# Side-chain changes in a minibinder against a putative thioesterase

A phenylalanine at the end of a β-strand marked the binding site on this target, a putative thioesterase domain-containing protein from Gammaproteobacteria. The site spanned that strand, nearby loops and a largely nonpolar helical surface. All structures and binding effects described here were computed, not measured.

Target sequence: MDTQIDEADWLEHTLTTDIPLGGAMALSVSRLDTEGVELTLPLEPSINDKGTAFGGALASAMILAGWSLPRLLLRRANIDADLVIGRCDIRFIAPVGQSFRATCRWPDEAAVQAFLARLRDRGRASLVLEPELRVGDKVAATLSAKYAALMRDSEGKADA

Starting binder, 71 residues: NDELEALFKALAQLRAFDPFTILPEGVKEITRIFIFKVKDDNGKDDTITVTIILRKDKDGNVRTTITVVRR

The two are predicted to dock like this:
Amino acid sequence: MDTQIDEADWLEHTLTTDIPLGGAMALSVSRLDTEGVELTLPLEPSINDKGTAFGGALASAMILAGWSLPRLLLRRANIDADLVIGRCDIRFIAPVGQSFRATCRWPDEAAVQAFLARLRDRGRASLVLEPELRVGDKVAATLSAKYAALMRDSEGKADA
Amino acid sequence: NDELEALFKALAQLRAFDPFTILPEGVKEITRIFIFKVKDDNGKDDTITVTIILRKDKDGNVRTTITVVRR
């Protein structure tokens, strides 16, 4: 059984069921591979009175695309950690009047290994990820966001 | 996850937000602050502050900085 198909299904369930906003936006995981993740969202649940997507919906889609990758790293490593977000910097470039995609590339392998090593050694680690919001070949928005993982066992054992 | 929920609640308040028209004529920046009360793992009171700053850059694009701070 191919673990990438299982991962995409698991991720979609997590993003739409365990995170109700993902379900409300009707997102699907349209790509998960060695290059990164792609979330596809229809316009309708996120449409404003001008026929374009609300800025909050575009931001949320990109935040979830970026969140997906460290979440998957934690799952693969069987690490029980909270995943939090501290700072997001978003640039809105063009209005979105159709279905859209939020994409995020994996960090370099060295950055992944450093993240996991620090998380295991110190109980916390972070990654900066740069999701994009795309319509066709055009980038309609960008995000730079810091995601931090905090091990629950390390938090509870800080005195040990 | 309390921080992620707080962030999405704050972003939902901006649902009527159109990034290309939200700043009135002559306004370069808007700040919105959202405060959420939560409990830590020990039942102690914490707050999560979500600050959203919307600013127009020199190219006319809306830049948005969001910070999530737990105290």
């Amino acid at each position: 059984m191919d673990t990438q198909i299982d991962e995409a299904d698991w991720l979609e369930h997590t993003l739409t069921t365990d995170i109700p906003l993902g379900g409300a936006m009707a997102l699907s995981v349209s790509r998960l591979d060695t290059e990164g993740v792609e979330l596809t969202l229809p316009l309708e649940p996120s449409i404003n009175d001008k026929g374009t997507a609300f800025g909050g919906a575009l931001a949320s889609a990109m935040i979830l695309a970026g969140w997906s990758l460290p979440r998957l790293l934690l799952r693969r490593a069987n690490i029980d950690a909270d995943l939090v977000i501290g700072r997001c910097d978003i640039r809105f470039i063009a209005p979105v009047g159709q279905s859209f995609r939020a994409t995020c590339r994996w960090p370099d392998e060295a950055a992944v290994q450093a993240f996991l090593a620090r998380l295991r050694d110190r109980g916390r680690a972070s990654l900066v990820l740069e999701p994009e919001l795309r319509v066709g070949d055009k980038v309609a928005a960008t995000l730079s966001a810091k995601y931090a993982a905090l091990m629950r066992d390390s938090e509870g054992k800080a005195d040990a | 996850n309390d921080e992620l929920e707080a962030l999405f609640k704050a972003l939902a308040q901006l649902r009527a937000f159109d990034p290309f028209t939200i700043l009135p004529e002559g306004v370069k920046e808007i700040t919105r602050i959202f405060i959420f009360k939560v409990k830590d793992d020990n039942g102690k009171d914490d707050t999560i502050t979500v600050t959203i700053i919307l600013r127009k850059d020199k190219d006319g694009n809306v830049r948005t900085t969001i910070t999530v701070v737990r105290r």

The binder's first helix laid L4, L7, F8 and L11 against the target. The following loop reached target K50, G55 and that phenylalanine, F92, while the third strand made backbone hydrogen bonds to target G86, C88, I90 and F92. Each variant was built on, and compared with, the best design so far, called the current lead. Mutations always refer to the binder.

## 1. L11→K and F17→Y

Once L11→K and F17→Y were introduced, predicted affinity fell sharply, and both were discarded. Helix residue L11 had rested against target G56 and A59, and loop residue F17 against G55 and F92. The variant could not be placed reliably on the target. Burying a charged lysine may have been costly, although neither mutation was tested alone.

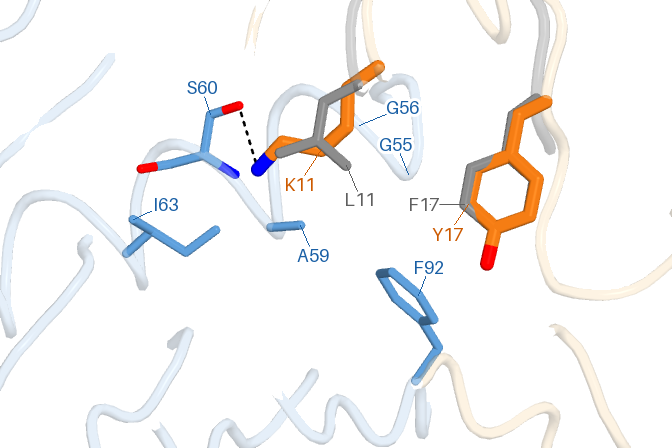
L11→K and F17→Y near target G55, G56, A59 and F92, with old side chains gray, new ones orange and target residues blue. Dashes in these pictures mark polar contacts in a single prediction; some don't hold up in repeat predictions, and the text doesn't count them.

## 2. L11→F and R15→G

L11→F with R15→G was expected to strengthen the complex, and this variant became the current lead. F11 kept target G56 and A59 and also reached I63. Glycine gave up the arginine's hydrogen bond to the target P45 backbone and only grazed target F54. Fuller nonpolar coverage or a freer loop could have outweighed that loss.

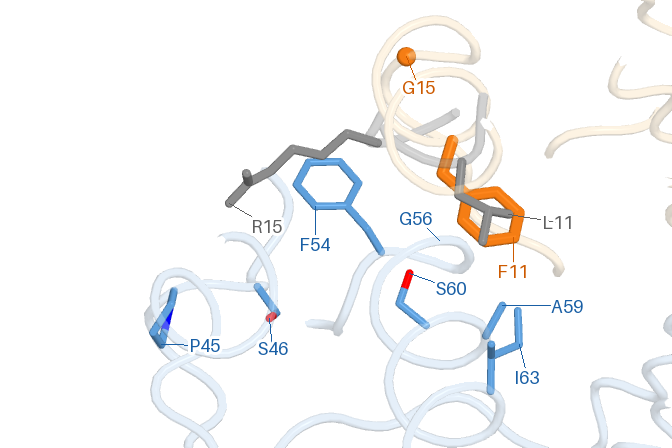
L11→F and R15→G beside target P45, F54, G56, A59 and I63.

## 3. F17→I and V68→H

With F17→I and V68→H, the binder appeared to bind far less tightly in the model. H68, on the third strand, gained a hydrogen bond to the target I85 backbone. However, I17 lost the backbone bond to target G55 and the ring's contacts with G55, G56 and F92, plausibly the greater change.

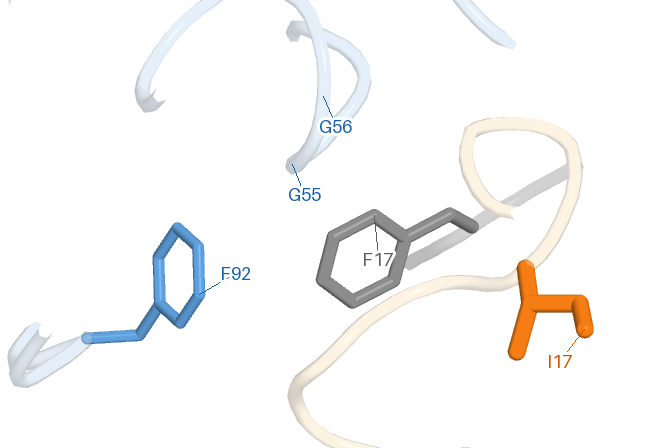
F17→I with target G55, G56 and F92.

## 4. F20→V and N61→F

Once F20→V and N61→F were in place, computed affinity was lower. Loop residue F20 had covered target F92, I93, A94 and P95, whereas valine reached only the last two. Strand residue F61 added contact with target I93, but binder D18 lost its salt bridge to target K50, and T21 its hydrogen bond. The smaller valine may have left the loop poorly seated.

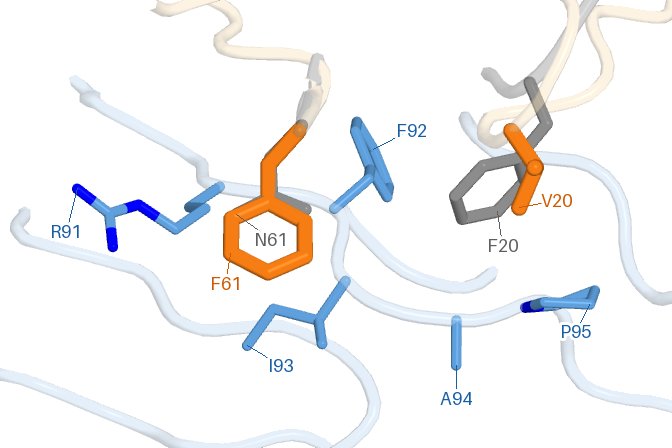
F20→V and N61→F along target R91 to P95.

## 5. R63→Y

R63→Y was expected to leave the complex about as stable, and was not retained. Tyrosine preserved this strand position's contact with target R91 and removed a pairing of positive charges. Binder F8 lost contact with target I19, perhaps offsetting that relief.

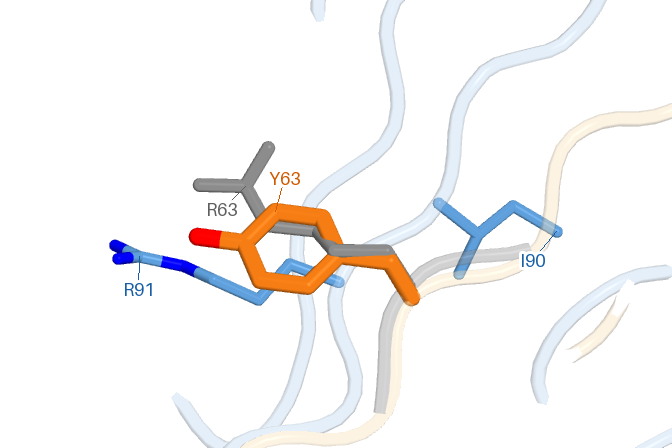
R63→Y beside target I90 and R91.

## 6. F17→Y and R63→Y

With F17→Y and R63→Y, predicted binding was tighter, and both entered the current lead. Y17 kept the phenylalanine's contacts, Y63 lay against target R91, and binder T64 gained contact with I90. Since R63→Y alone had been neutral, the gain probably required Y17, although no new bond explained it. This also cast suspicion on the lysine in variant 1.

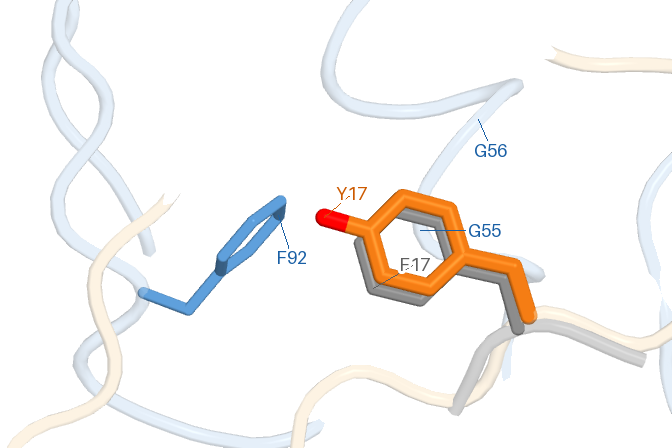
F17→Y against target G55, G56 and F92.

## 7. L54→F

Once L54→F was added, predicted affinity rose, and the mutation was carried forward. Neither side chain at this second-strand position touched the target consistently, and binder L7 and Y17 lost contact with target I63 and F92, respectively. The interface offered no explanation; improved packing within the binder was one possibility.

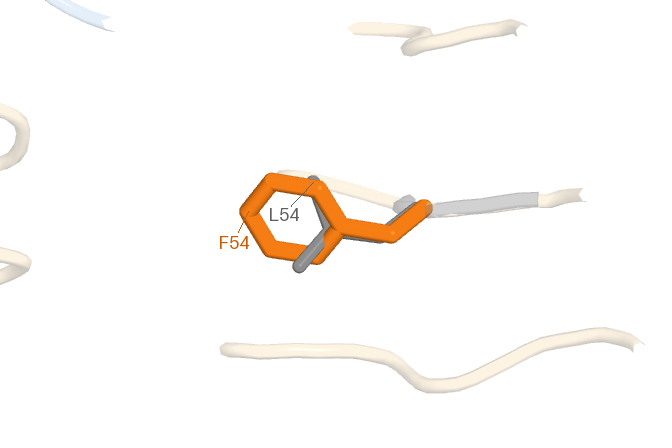
L54→F, with no target residue close enough to be drawn.

## 8. L4→I and V62→F

L4→I with V62→F was expected to weaken the complex. Helix position 4 still met target W67. F62 kept its backbone bond to target F92 but lost the valine's side-chain contact, although binder Y17 regained F92. The ring may have been too bulky there, or β-branched isoleucine less suited to the helix.

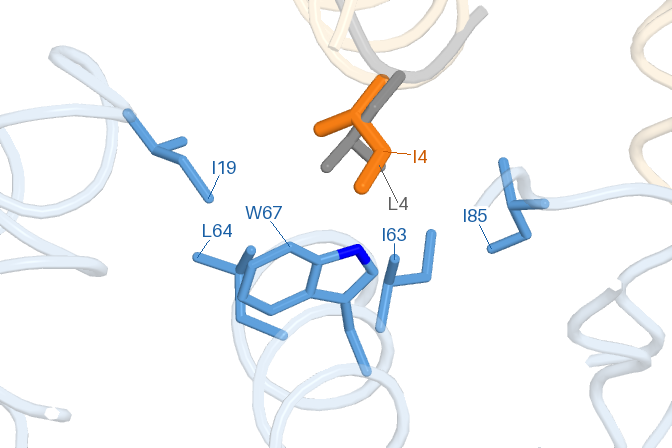
L4→I among target I19, I63, L64, W67 and I85.

## 9. E3→F and F20→L

With E3→F and F20→L, modelled binding was looser. In the helix, F3 added target I85 to the glutamate's contact with V84. L20 retained target F92, A94 and P95 but missed I93, suggesting that leucine only partly replaced the flat ring.

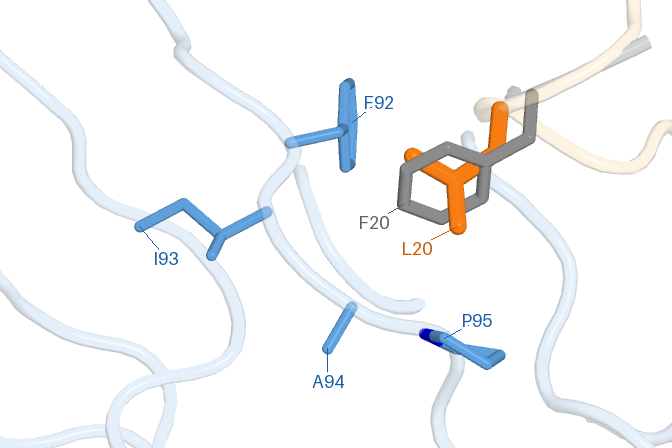
F20→L over target F92 to P95.

## 10. E3→I and F20→I

Once E3→I and F20→I were introduced, computed affinity dropped steeply. I3 still touched target V84, but I20 made no lasting contact. Both links to target K50 disappeared, as did the packing of binder V62 against F92. As with valine, a β-branched residue at position 20 seemed to unsettle the loop.

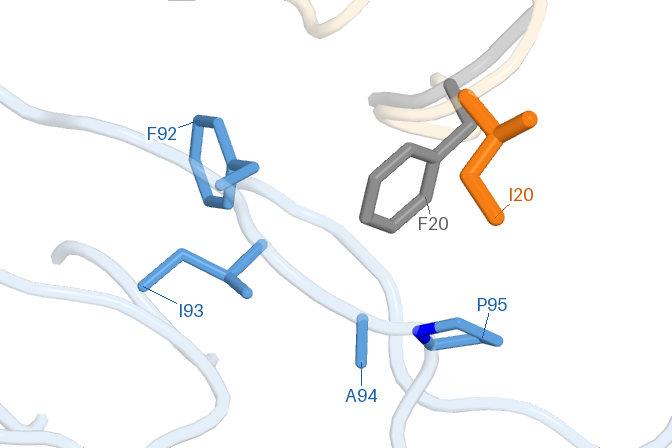
F20→I with target F92 to P95.

## 11. G15→V and T67→Q

G15→V with T67→Q was expected to weaken the complex greatly. Strand position 67 only brushed target G86 and R87, before and after. V15 lost the glycine's light contact with target F54, and neighbouring A16 lost its hold on that ring. Valine may have restricted the loop's backbone, though its effect was not isolated.

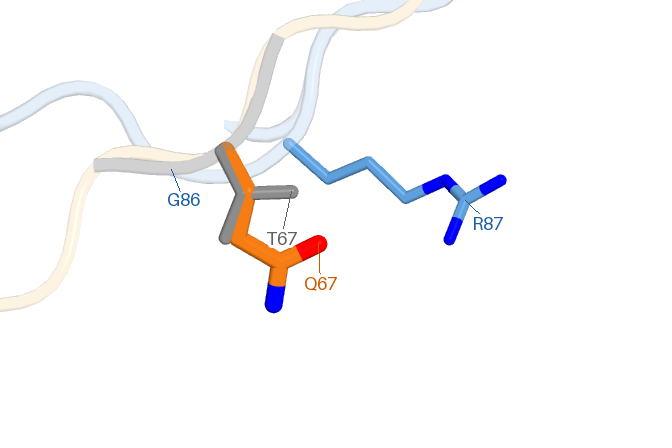
T67→Q beside target G86 and R87.

## 12. V62→T

With V62→T, the binder appeared to bind less tightly in the model. Threonine kept both the backbone bond and the side-chain contact with target F92. Because the two residues are similar in shape, the penalty probably came from placing a hydroxyl in nonpolar surroundings.

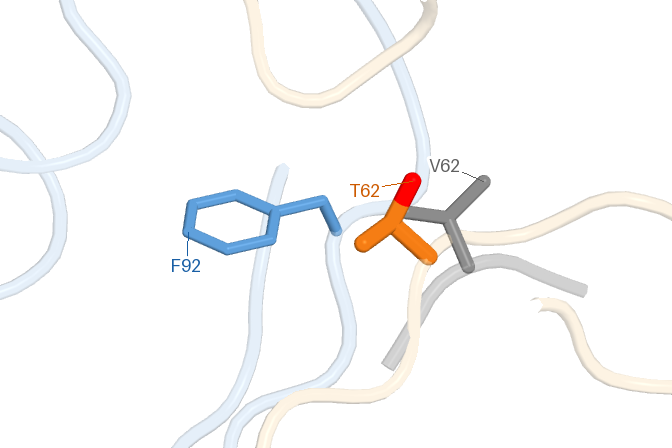
V62→T against target F92.

## 13. F20→N

Once F20→N was in the sequence, predicted affinity was much lower. The small, polar asparagine only skimmed target A94 and P95, leaving F92 and I93, and binder V62 also lost its packing against F92. This single mutation supported the inference that the patch needed a broad hydrophobic face.

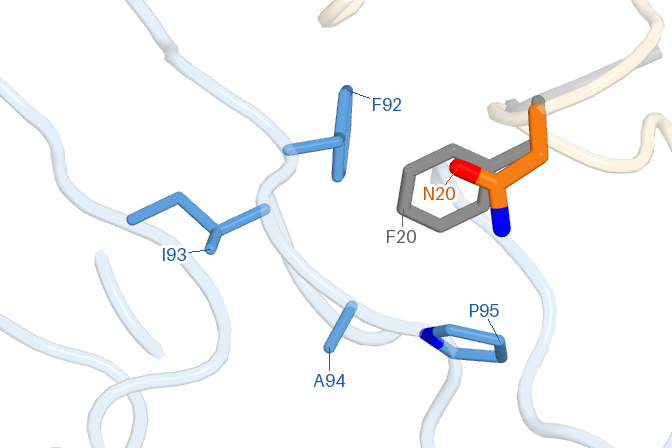
F20→N near target F92 to P95.

## 14. D18→N and Y63→R

D18→N with Y63→R was expected to weaken the complex. In the loop, neutral N18 lost the salt bridge to target K50 and lay loosely by N48 and T52; binder T21 also released K50. R63 still touched target R91. The earlier neutral exchange at position 63 made the lost charge the likelier cause.

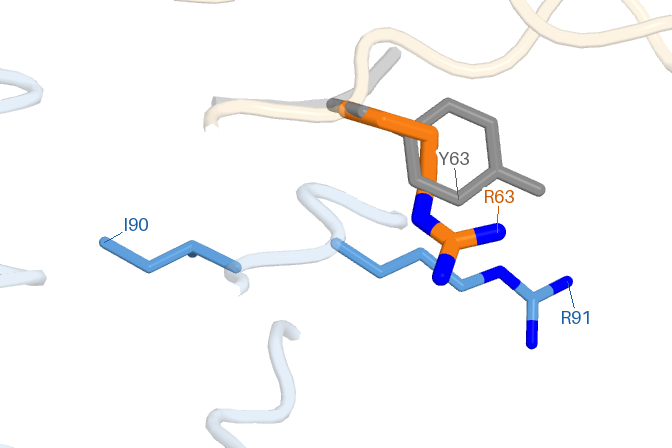
Y63→R beside target I90 and R91.

## 15. E3→A and P19→K

With E3→A and P19→K, modelled binding was far looser. A3 no longer reached target V84, and K19 lost the proline's contacts with G55 and F92. Binder A16 and Y17 also released target F54 and G55, respectively, suggesting that the rigid proline had shaped the surrounding loop.

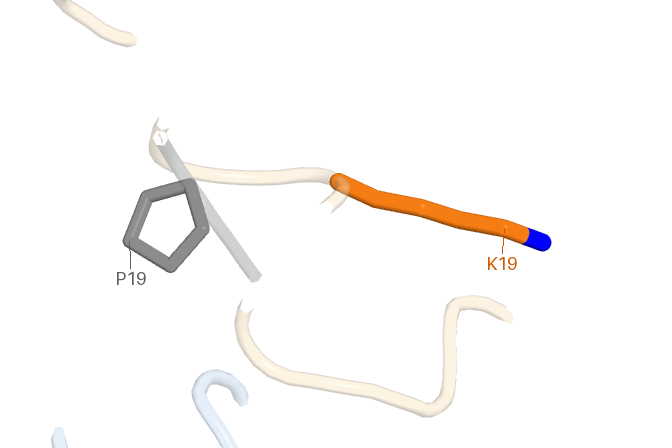
P19→K, with the old binder laid onto the new pose and no target residue close enough to be drawn.

## 16. E3→V and D18→L

Once E3→V and D18→L were in place, computed affinity was much lower. V3 touched target V84 and I85, while L18 traded the K50 salt bridge for contact with G55. Binder Y17 lost its hold on G55, backbone bond included, and A16 left target F54. Leucine may have displaced its loop neighbours.

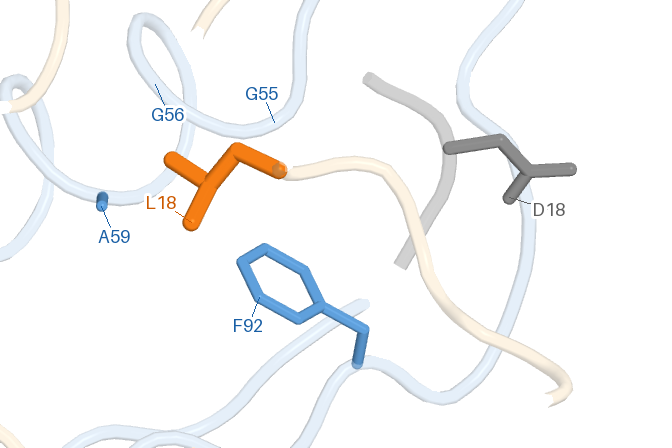
D18→L near target G55, G56, A59 and F92, with the old binder laid onto the new pose.

## 17. T21→Y

T21→Y was expected to weaken the complex. The threonine's hydrogen bond to target K50 gave way to a glancing contact, and the salt bridge from binder D18 vanished too. A small hydroxyl-bearing residue in this loop probably helped position the lysine in a way that tyrosine could not.

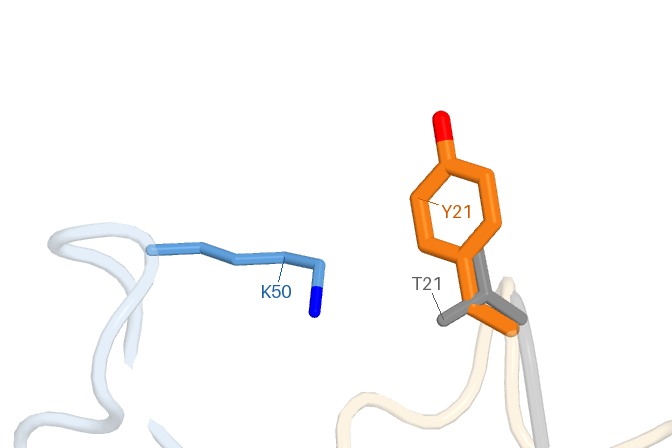
T21→Y beside target K50.

## What the predictions favored

Variant 7 was the best design overall, carrying L11→F, R15→G, F17→Y, L54→F and R63→Y. Its interface was modelled with confidence, and its predicted binding far exceeded that of the starting binder.

Final sequence: NDELEALFKAFAQLGAYDPFTILPEGVKEITRIFIFKVKDDNGKDDTITVTIIFRKDKDGNVYTTITVVRR

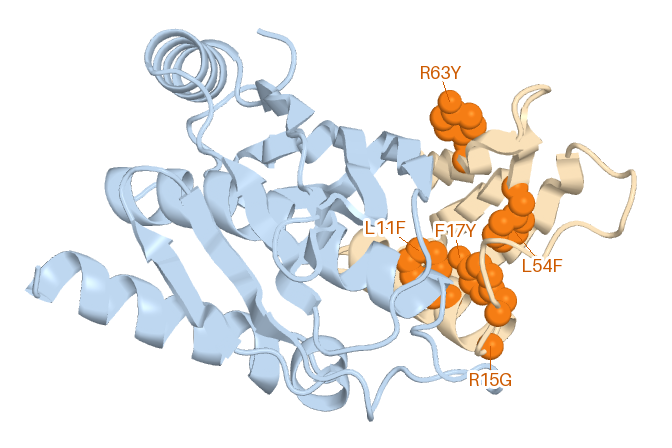
The whole final complex, with the target pale blue, the binder pale orange and side chains that differ from the start as orange spheres.

The predictions favored a binder that paired its third strand with target G86 to F92 and covered the helical surface with nonpolar side chains, including F8 and F11. In the loop, they favored an aromatic residue at position 17 over target G55 and G56, proline at 19, and above all phenylalanine at 20 across target F92 to P95. Target K50 was best served by acidic D18 and small, polar T21, and target F92 by compact, nonpolar V62. Away from the interface, the binder's own F54 also helped.

The predictions argued against smaller or polar residues at position 20, a hydroxyl at 62 and bulk at 21. Less certainly, since these mutations came in pairs, they disfavored lysine at 11 or 19, β-branched residues at 15 or 17, a ring at 62, and loss of the negative charge at 18.